Nanobody variants against serine acetyltransferase

The target is serine acetyltransferase from Rhodobacterales: MPETKPRMSTIDPVWQRVCDEAVAAIQAEPLLGGLIHSSLLHHPSMERALAYRFSLKLASGEMSEQILREIADEAFSRDPDLGQMARADIMAVFERDPACHRFLQPILFFKGYQAVQAYRIGHWLWTQGRIDLAYFVQMRVSEVFGVDIHPAAKVGRGLMIDHAHSIVIGETAVVGDNVSMLHSVTLGGTGKEDGDRHPKIGNGVLIGAGAKVLGNIHVGHCSRIAAGSVVLHDVPPCSTVAGVPARVVGEAGCAQPSVTMDQLIADQA

The starting nanobody, numbered sequentially rather than by an antibody scheme: QLQLVESGGGLVQAGGSMRLSCAASRNTEKFWVGWHRQAPGKQRELVAKIMAMITEYADSVKGRFTISRDNTKNTVYLQMNSLKVEDTAVYYCAAMESRDRRYYWGQGTQVTVSS

Backbone model:
């Protein structure tokens, strides 16, 4: 065995925790032992495990697991930021989702996390000029996870999509860092515009279930969009908006501006 | 409602070591818990932060400072080695829970590094 075999677990605390949890989980539920081992413990790194999950979930009669795994392995190898974002996304789910008690849960059981990682691979393909592969990934992610994010959309790190059903994020959307959204969220156009026509979501925004944010509008950082709202106009920072059409109904309890400017805590999630 | 109490500060000679403690009133594993410092006439700056076992450090302290946690005592530590005069500051423990969007601050503890 080469001396490079244990290279990942000694310098990767996120992956080490996932592996430790996997060992315990196999002991606790033997019926899942095969799944947990093949999905996690078999792999030398988090990136290789995520590539495996991508390939198995998206394989179909149209594209084999082997081809999809090669695509994902290439993406993770050539863009190390994909792996860093995958870790930031796990930490975001762990921090924000009270039902998340273990790092392995997003990887194995939370399809919102899985859809985001698949979108990030699709986005990388898009930036490499592999346009039709990116569209193929978009289609499969939508079919498998109920999450439709255009590969050209720009999505920051630390994204949590909770109960990921009926998510639509359009081609020109920009989603900042540390955004959370629940099910049935649309970041789309009004149907009246060409070009840059989709929303720009600030850092730390929370988007409630069923909210529709439509048009090339800006939602200021740390704002909250109440469930079921239809947002058609810019939202100021640190604001709560609600209704159809949505209007400002209060503050969102955002971090103090001077503390936020002096600290980078929220940016590293 | 989260309360943070710092301890461990004081006077130390350059090259020396010191450990700061931040005792929390409850478990903070899901918080980003950080040490910040404010030198006289300077703005407060992040020194190190931890969530679960994931750590990050300011460039100025990498290799000299270590942040760690003991969940049985709800305490986060900052081990400061190879101290320099420019490390002199009031050190504050802070925790941020993203779900509540609240920052919780301790009272601060003075660290003075003499030449």
């Amino acid at each position: 065995m080469p001396e490079t075999k244990p290279r990942m677990s000694t310098i990767d605390p996120v992956w080490q925790r996932v592996c430790d949890e996997a060992v315990a989980a196999i002991q606790a539920e033997p019926l899942l032992g095969g799944l947990i081992h093949s999905s996690l413990l078999h792999h030398p790194s988090m990136e290789r495990a995520l590539a495996y999950r991508f390939s198995l979930k998206l394989a179909s009669g149209e594209m084999s697991e082997q081809i999809l795994r090669e695509i994902a392995d290439e993406a993770f190898s050539r863009d190390p930021d994909l792996g860093q974002m995958a870790r930031a996304d796990i930490m975001a789910v762990f921090e924000r989702d009270p039902a998340c008690h273990r790092f392995l849960q997003p990887i194995l059981f939370f399809k919102g996390y899985q859809a985001v990682q698949a979108y990030r691979i699709g986005h990388w393909l898009w930036t490499q000029g592999r346009i039709d592969l990116a569209y193929f990934v978009q289609m499969r992610v939508s079919e498998v996870f109920g999450v439709d994010i255009h590969p050209a959309a720009k999505v920051g790190r630390g994204l949590m999509i909770d109960h990921a059903h009926s998510i639509v994020i359009g081609e020109t959307a920009v989603v900042g860092d540390n955004v959370s959204m629940l099910h049935s969220v649309t970041l789309g156009g009004t149907g009246k515009e060409d070009g840059d026509r989709h929303p720009k979501i600030g850092n730390g925004v929370l988007i409630g279930a069923g909210a529709k944010v439509l048009g090339n509008i800006h939602v200021g950082h740390c704002s909250r969009i109440a469930a079921g709202s239809v947002v058609l106009h810019d939202v100021p920072p640190c604001s709560t908006v609600a209704g159809v059409p949505a209007r400002v109904v209060g503050e969102a309890g955002c971090a103090q501006p001077s503390v936020t400017m002096d600290q980078l805590i929220a940016d590293q999630a | 409602q989260l309360q943070l109490v710092e301890s461990g500060g004081g006077l130390v000679q350059a090259g020396g070591s010191m450990r700061l403690s931040c005792a929390a009133s409850r478990n903070t594993e899901k918080f980003w818990v950080g040490w910040h410092r404010q030198a006289p006439g300077k703005q407060r700056e992040l020194v190190a932060k931890i969530m679960a076992m994931i750590t990050e450090y300011a460039d100025s302290v990498k290799g000299r400072f270590t942040i760690s946690r003991d969940n049985t005592k709800n305490t986060v530590y900052l081990q400061m080695n190879s101290l320099k005069v420019e490390d002199t500051a009031v050190y504050y423990c802070a925790a941020m829970e993203s779900r509540d969007r609240r920052y919780y601050w301790g009272q601060g503890t003075q660290v003075t590094v003499s030449s």

All structures and binding changes here are computed predictions, not measurements.

With M51L, is the binder predicted to become less sticky toward the target? No, stickier, and this variant becomes the working design. In CDR2, Met51 rests against the target's Met91 and Glu95. Leucine keeps both and adds Phe94, while the pose shifts and binder Ile54 reaches target Phe103. The branched side chain probably fits this largely hydrophobic patch better.

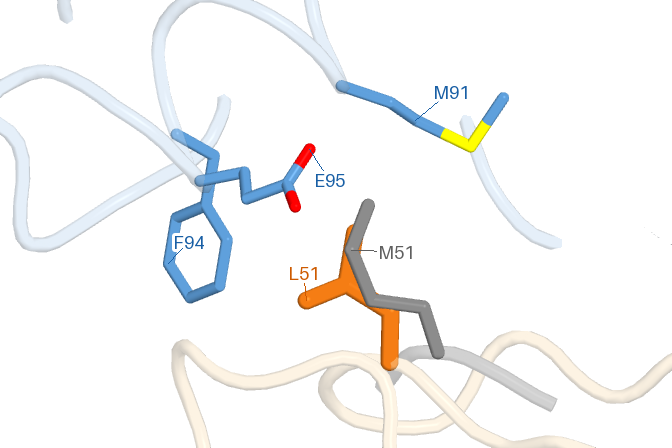
M51L, with the old side chain gray, the new one orange, and target Met91, Phe94 and Glu95 blue. In every panel, a dashed line is a polar contact in that particular model; only those that persist from model to model count as bonds in the text.

If M53D goes into the binder, is the modelled complex more or less stable? More stable, so the edit stays. Met53 in CDR2 only grazes target Arg17, whereas aspartate forms a salt bridge with it, and that charge pairing likely explains the gain. Binder Ala52 also picks up target Phe103.

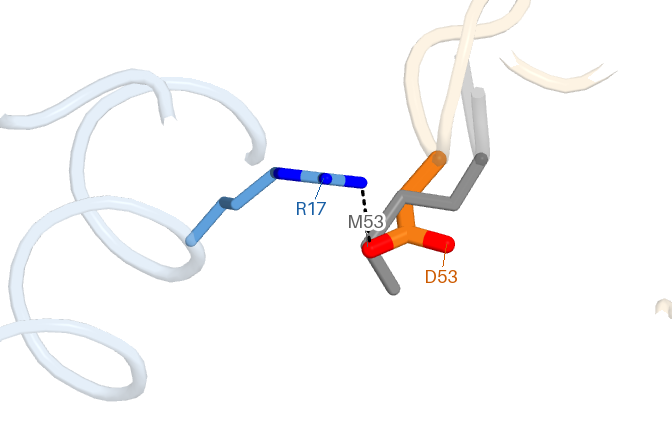
M53D beside target Arg17.

Would E29M+K30L be expected to bind less well than the working design? Yes, far less well, and the pair is dropped. In CDR1, Glu29 forms a salt bridge with target Arg17, Lys30 donates hydrogen bonds to the target backbone at Phe94, Asp97 and Cys100, and both lean on Phe94. The variant cannot be placed reliably. Neither hydrophobic replacement could make those polar bonds, a plausible cause, though the two effects cannot be separated.

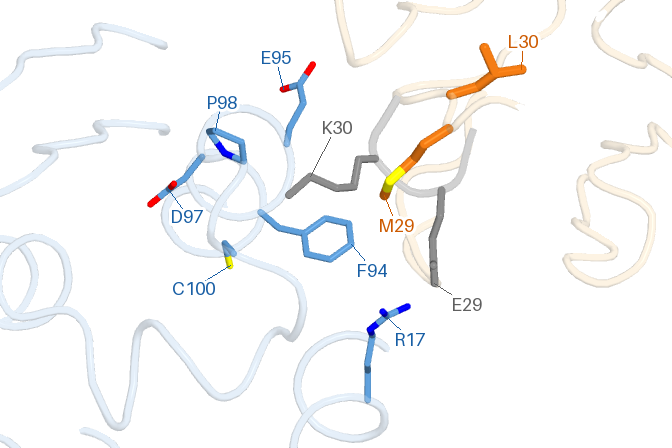
E29M+K30L overlaid on the earlier pose, with target Arg17, Phe94, Asp97 and Cys100.

Is predicted binding better, worse or the same with A52Q? Far worse, so alanine stays. Ala52 in CDR2 sits against target Phe94 and Phe103, and with glutamine no convincing binding mode emerges. There is probably too little room beside those rings for a longer, polar side chain.

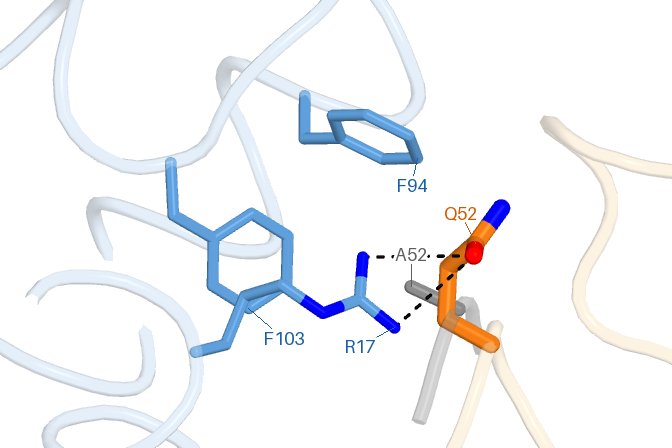
A52Q with target Arg17, Phe94 and Phe103.

Is M96Y+Y103L predicted to improve on the working design? No, it is roughly equal, and neither CDR3 edit is kept. Met96 brushes target Glu95 and Asp262, while tyrosine brushes only Glu95. Binder position 103 trades a faint touch on target Asp262 for packing against Met261. Elsewhere, binder Arg99 loses its packing with target Pro98, and binder Arg101 nears the like-charged target Arg224, so gains and losses may cancel.

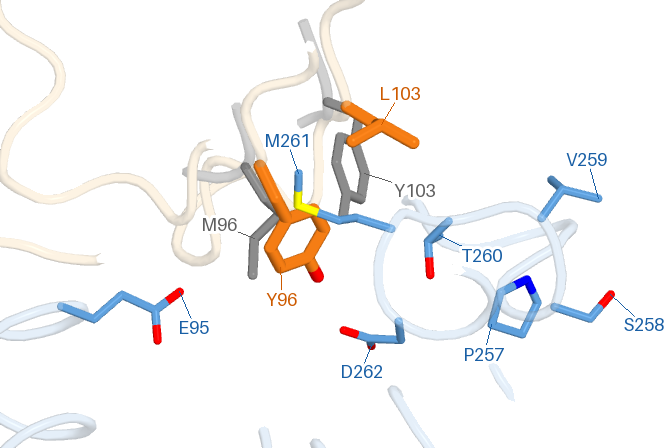
M96Y+Y103L with target Glu95, Met261 and Asp262.

Which way does computed binding move with A52L+R101Y? Sharply downward, and both edits are discarded. Beforehand, Ala52 nestles against target Phe94 and Phe103, while Arg101 in CDR3 hydrogen-bonds to the target backbone at Gly204 and Cys222 and lies against Leu206 and Cys222. The variant has no dependable pose. Crowding at 52 would agree with the A52Q result, but losing the arginine may also matter.

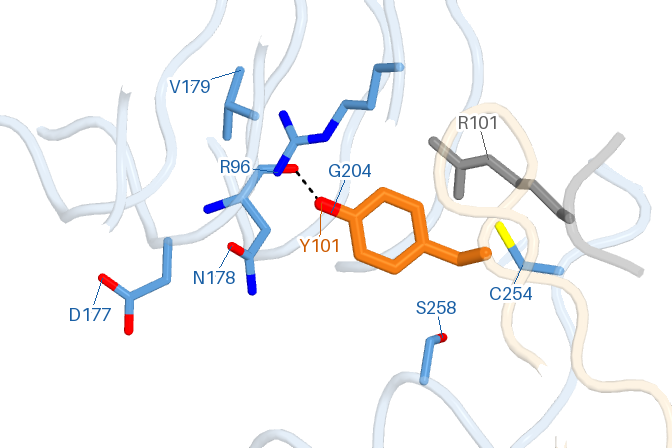
R101Y with target Arg96, Gly204 and Cys254.

Does K49I+S98I make the binder less sticky in the model? Yes, much less, so the working design stands. Lys49 in CDR2 hardly reaches target Ile265, while Ser98 in CDR3 touches and hydrogen-bonds to target Glu95. Isoleucine's side chain cannot make that bond, but the variant's placement is uncertain, and the contacts do not show which edit is responsible.

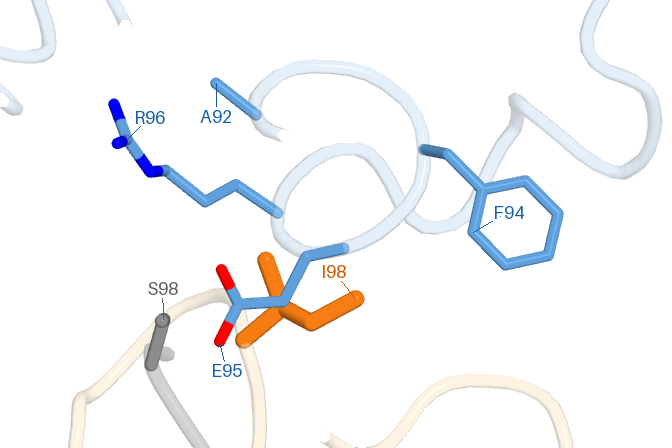
S98I overlaid on the earlier pose, with target Phe94, Glu95 and Arg96.

With Y57H+S98N, is the predicted complex more or less stable? About equally stable, and the pair is set aside. Position 57 in CDR2 makes no lasting target contact with either side chain. Binder Asn98 still lies against target Glu95 but lacks serine's hydrogen bond, suggesting that this bond is dispensable.

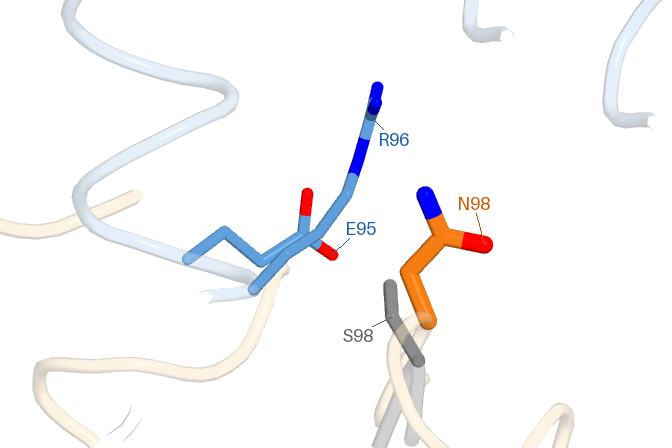
S98N with target Glu95 and Arg96.

Would T55P+S98F be expected to bind less well than the working design? No, better, and both edits carry forward. Thr55 in CDR2 has no consistent contact, while proline lightly touches target Pro13. Binder Phe98 gives up the hydrogen bond but spreads across target Glu95 and Arg96. The broader packing may help, as may proline's stiffening of the loop, but this step isolates neither.

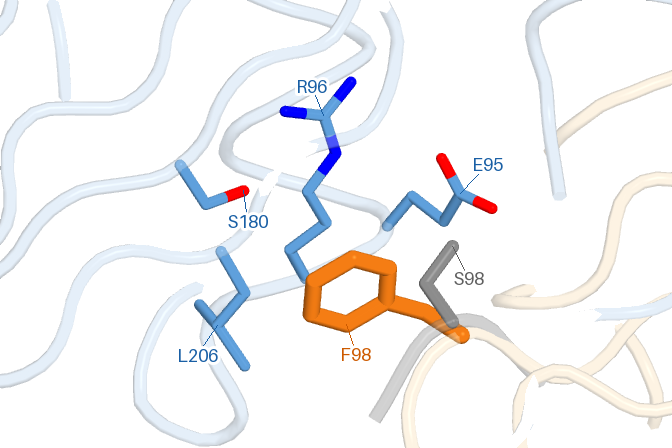
S98F with target Glu95, Arg96, Ser180 and Leu206.

Is D53Y better, worse or the same for modelled binding? Worse, so aspartate remains. The binder's salt bridge from position 53 to target Arg17 gives way to a glancing touch. Tyrosine, like methionine earlier, is uncharged, which supports the idea that negative charge matters more here than bulk.

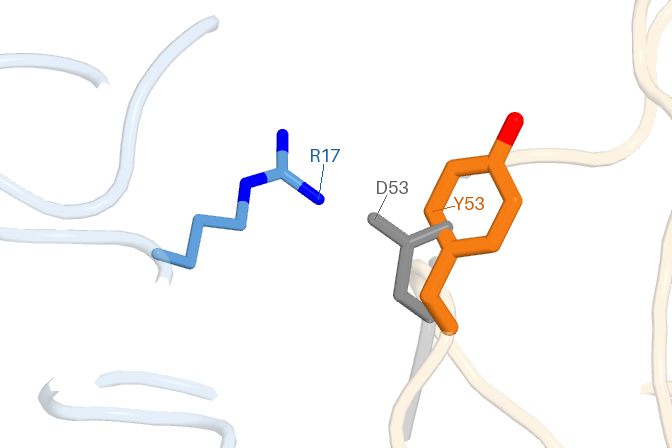
D53Y beside target Arg17.

Is E97R+F98T a predicted improvement on the working design? Yes, and both CDR3 edits are adopted. Glu97 has no stable contact, whereas arginine just reaches target Glu95. Binder Thr98 keeps the packing with target Arg96 and hydrogen-bonds to Glu95, including through the backbone. The pose shifts, bringing binder Trp32 against target Glu95 and binder Met96 against target Ala255 and Pro257. The new bonds and a more complementary charge could each contribute.

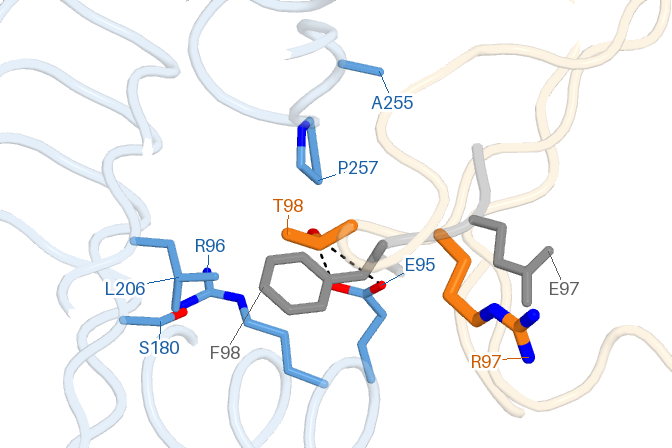
E97R+F98T with target Glu95, Arg96, Ala255 and Pro257.

In which direction does predicted binding move with Y103L alone? It stays about flat, and tyrosine is retained. Binder Tyr103 rests on target Ala255, while leucine meets Leu264. Binder His36 gains contacts with target Met261 and Leu264, but binder Trp32 and Met96 lose target Glu95 and Ala255, respectively. This looks like an even trade.

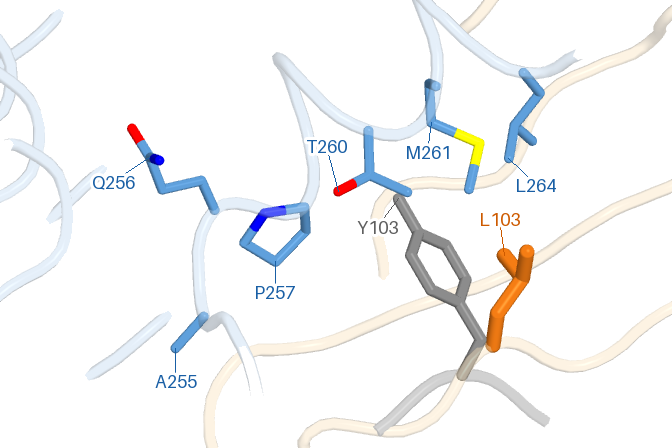
Y103L with target Ala255, Met261 and Leu264.

With K30W+L51N, is the binder expected to become less sticky? Yes, far less, and neither edit is kept. Binder Lys30 bonds to the target backbone at Phe94, Asp97 and Cys100, and binder Leu51 covers target Met91, Phe94 and Glu95. No trustworthy arrangement is found for the variant. Tryptophan cannot reproduce lysine's bonding, and asparagine is a polar substitute on a greasy patch, so either could be responsible.

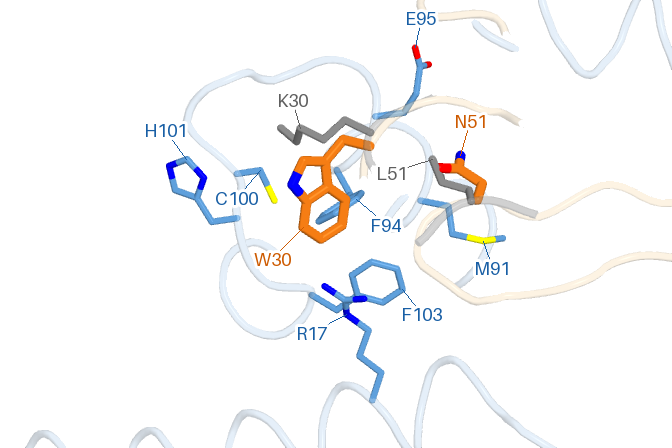
K30W+L51N overlaid on the earlier pose, with target Met91, Phe94, Glu95 and Cys100.

If R99F goes in, is the computed complex more or less stable? About equally stable, so arginine stays. Arg99 in CDR3 skims target Pro98, whereas phenylalanine settles against target Arg96, Met160, Ser180 and Leu206. The contacts do not explain why this extra packing brings no gain.

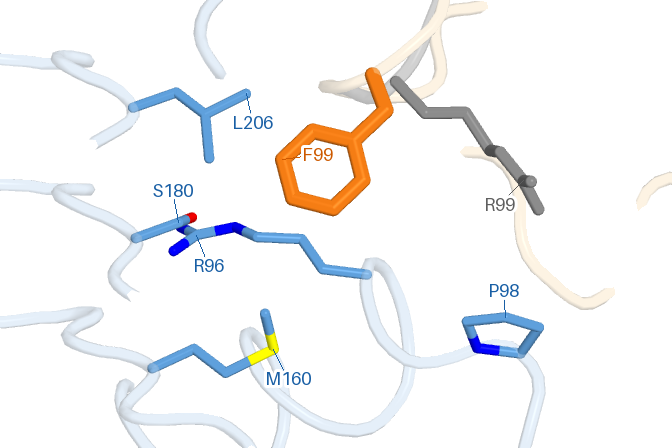
R99F with target Arg96, Pro98, Met160, Ser180 and Leu206.

Which design ranks highest overall? The one carrying M51L+M53D+T55P+E97R+S98T relative to the start. It is predicted to bind far better than the starting nanobody, with a confidently modelled interface.

Its sequence is: QLQLVESGGGLVQAGGSMRLSCAASRNTEKFWVGWHRQAPGKQRELVAKILADIPEYADSVKGRFTISRDNTKNTVYLQMNSLKVEDTAVYYCAAMRTRDRRYYWGQGTQVTVSS

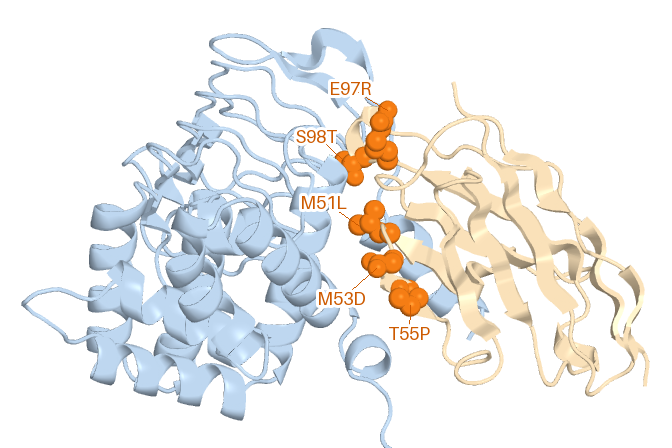
The final complex, with the target pale blue, the binder pale orange and side chains that differ from the start as orange spheres.

What does this target want from a binder? The predictions favor hydrophobic cover for the target's Met91, Phe94 and Phe103, supplied by the binder's Leu51, a small Ala52 and Ile54. They favor acidic side chains at binder positions 29 and 53, facing target Arg17, with the direct evidence coming from 53. Binder Lys30 and Arg101 offer long hydrogen-bond donors to the backbone of target loops, although each is replaced only alongside another edit. Near target Glu95 and Arg96, the best design pairs Arg97 with a hydrogen-bonding Thr98, and its Pro55 rests on target Pro13.

The predictions argue against enlarging binder residue 52, removing the charge at 53, or introducing K49I+S98I, and both pairs that replace Lys30 fare very poorly. Extra contact alone is not enough: the hydrophobic swaps tried at binder positions 96, 99 and 103 leave predicted binding about where it is.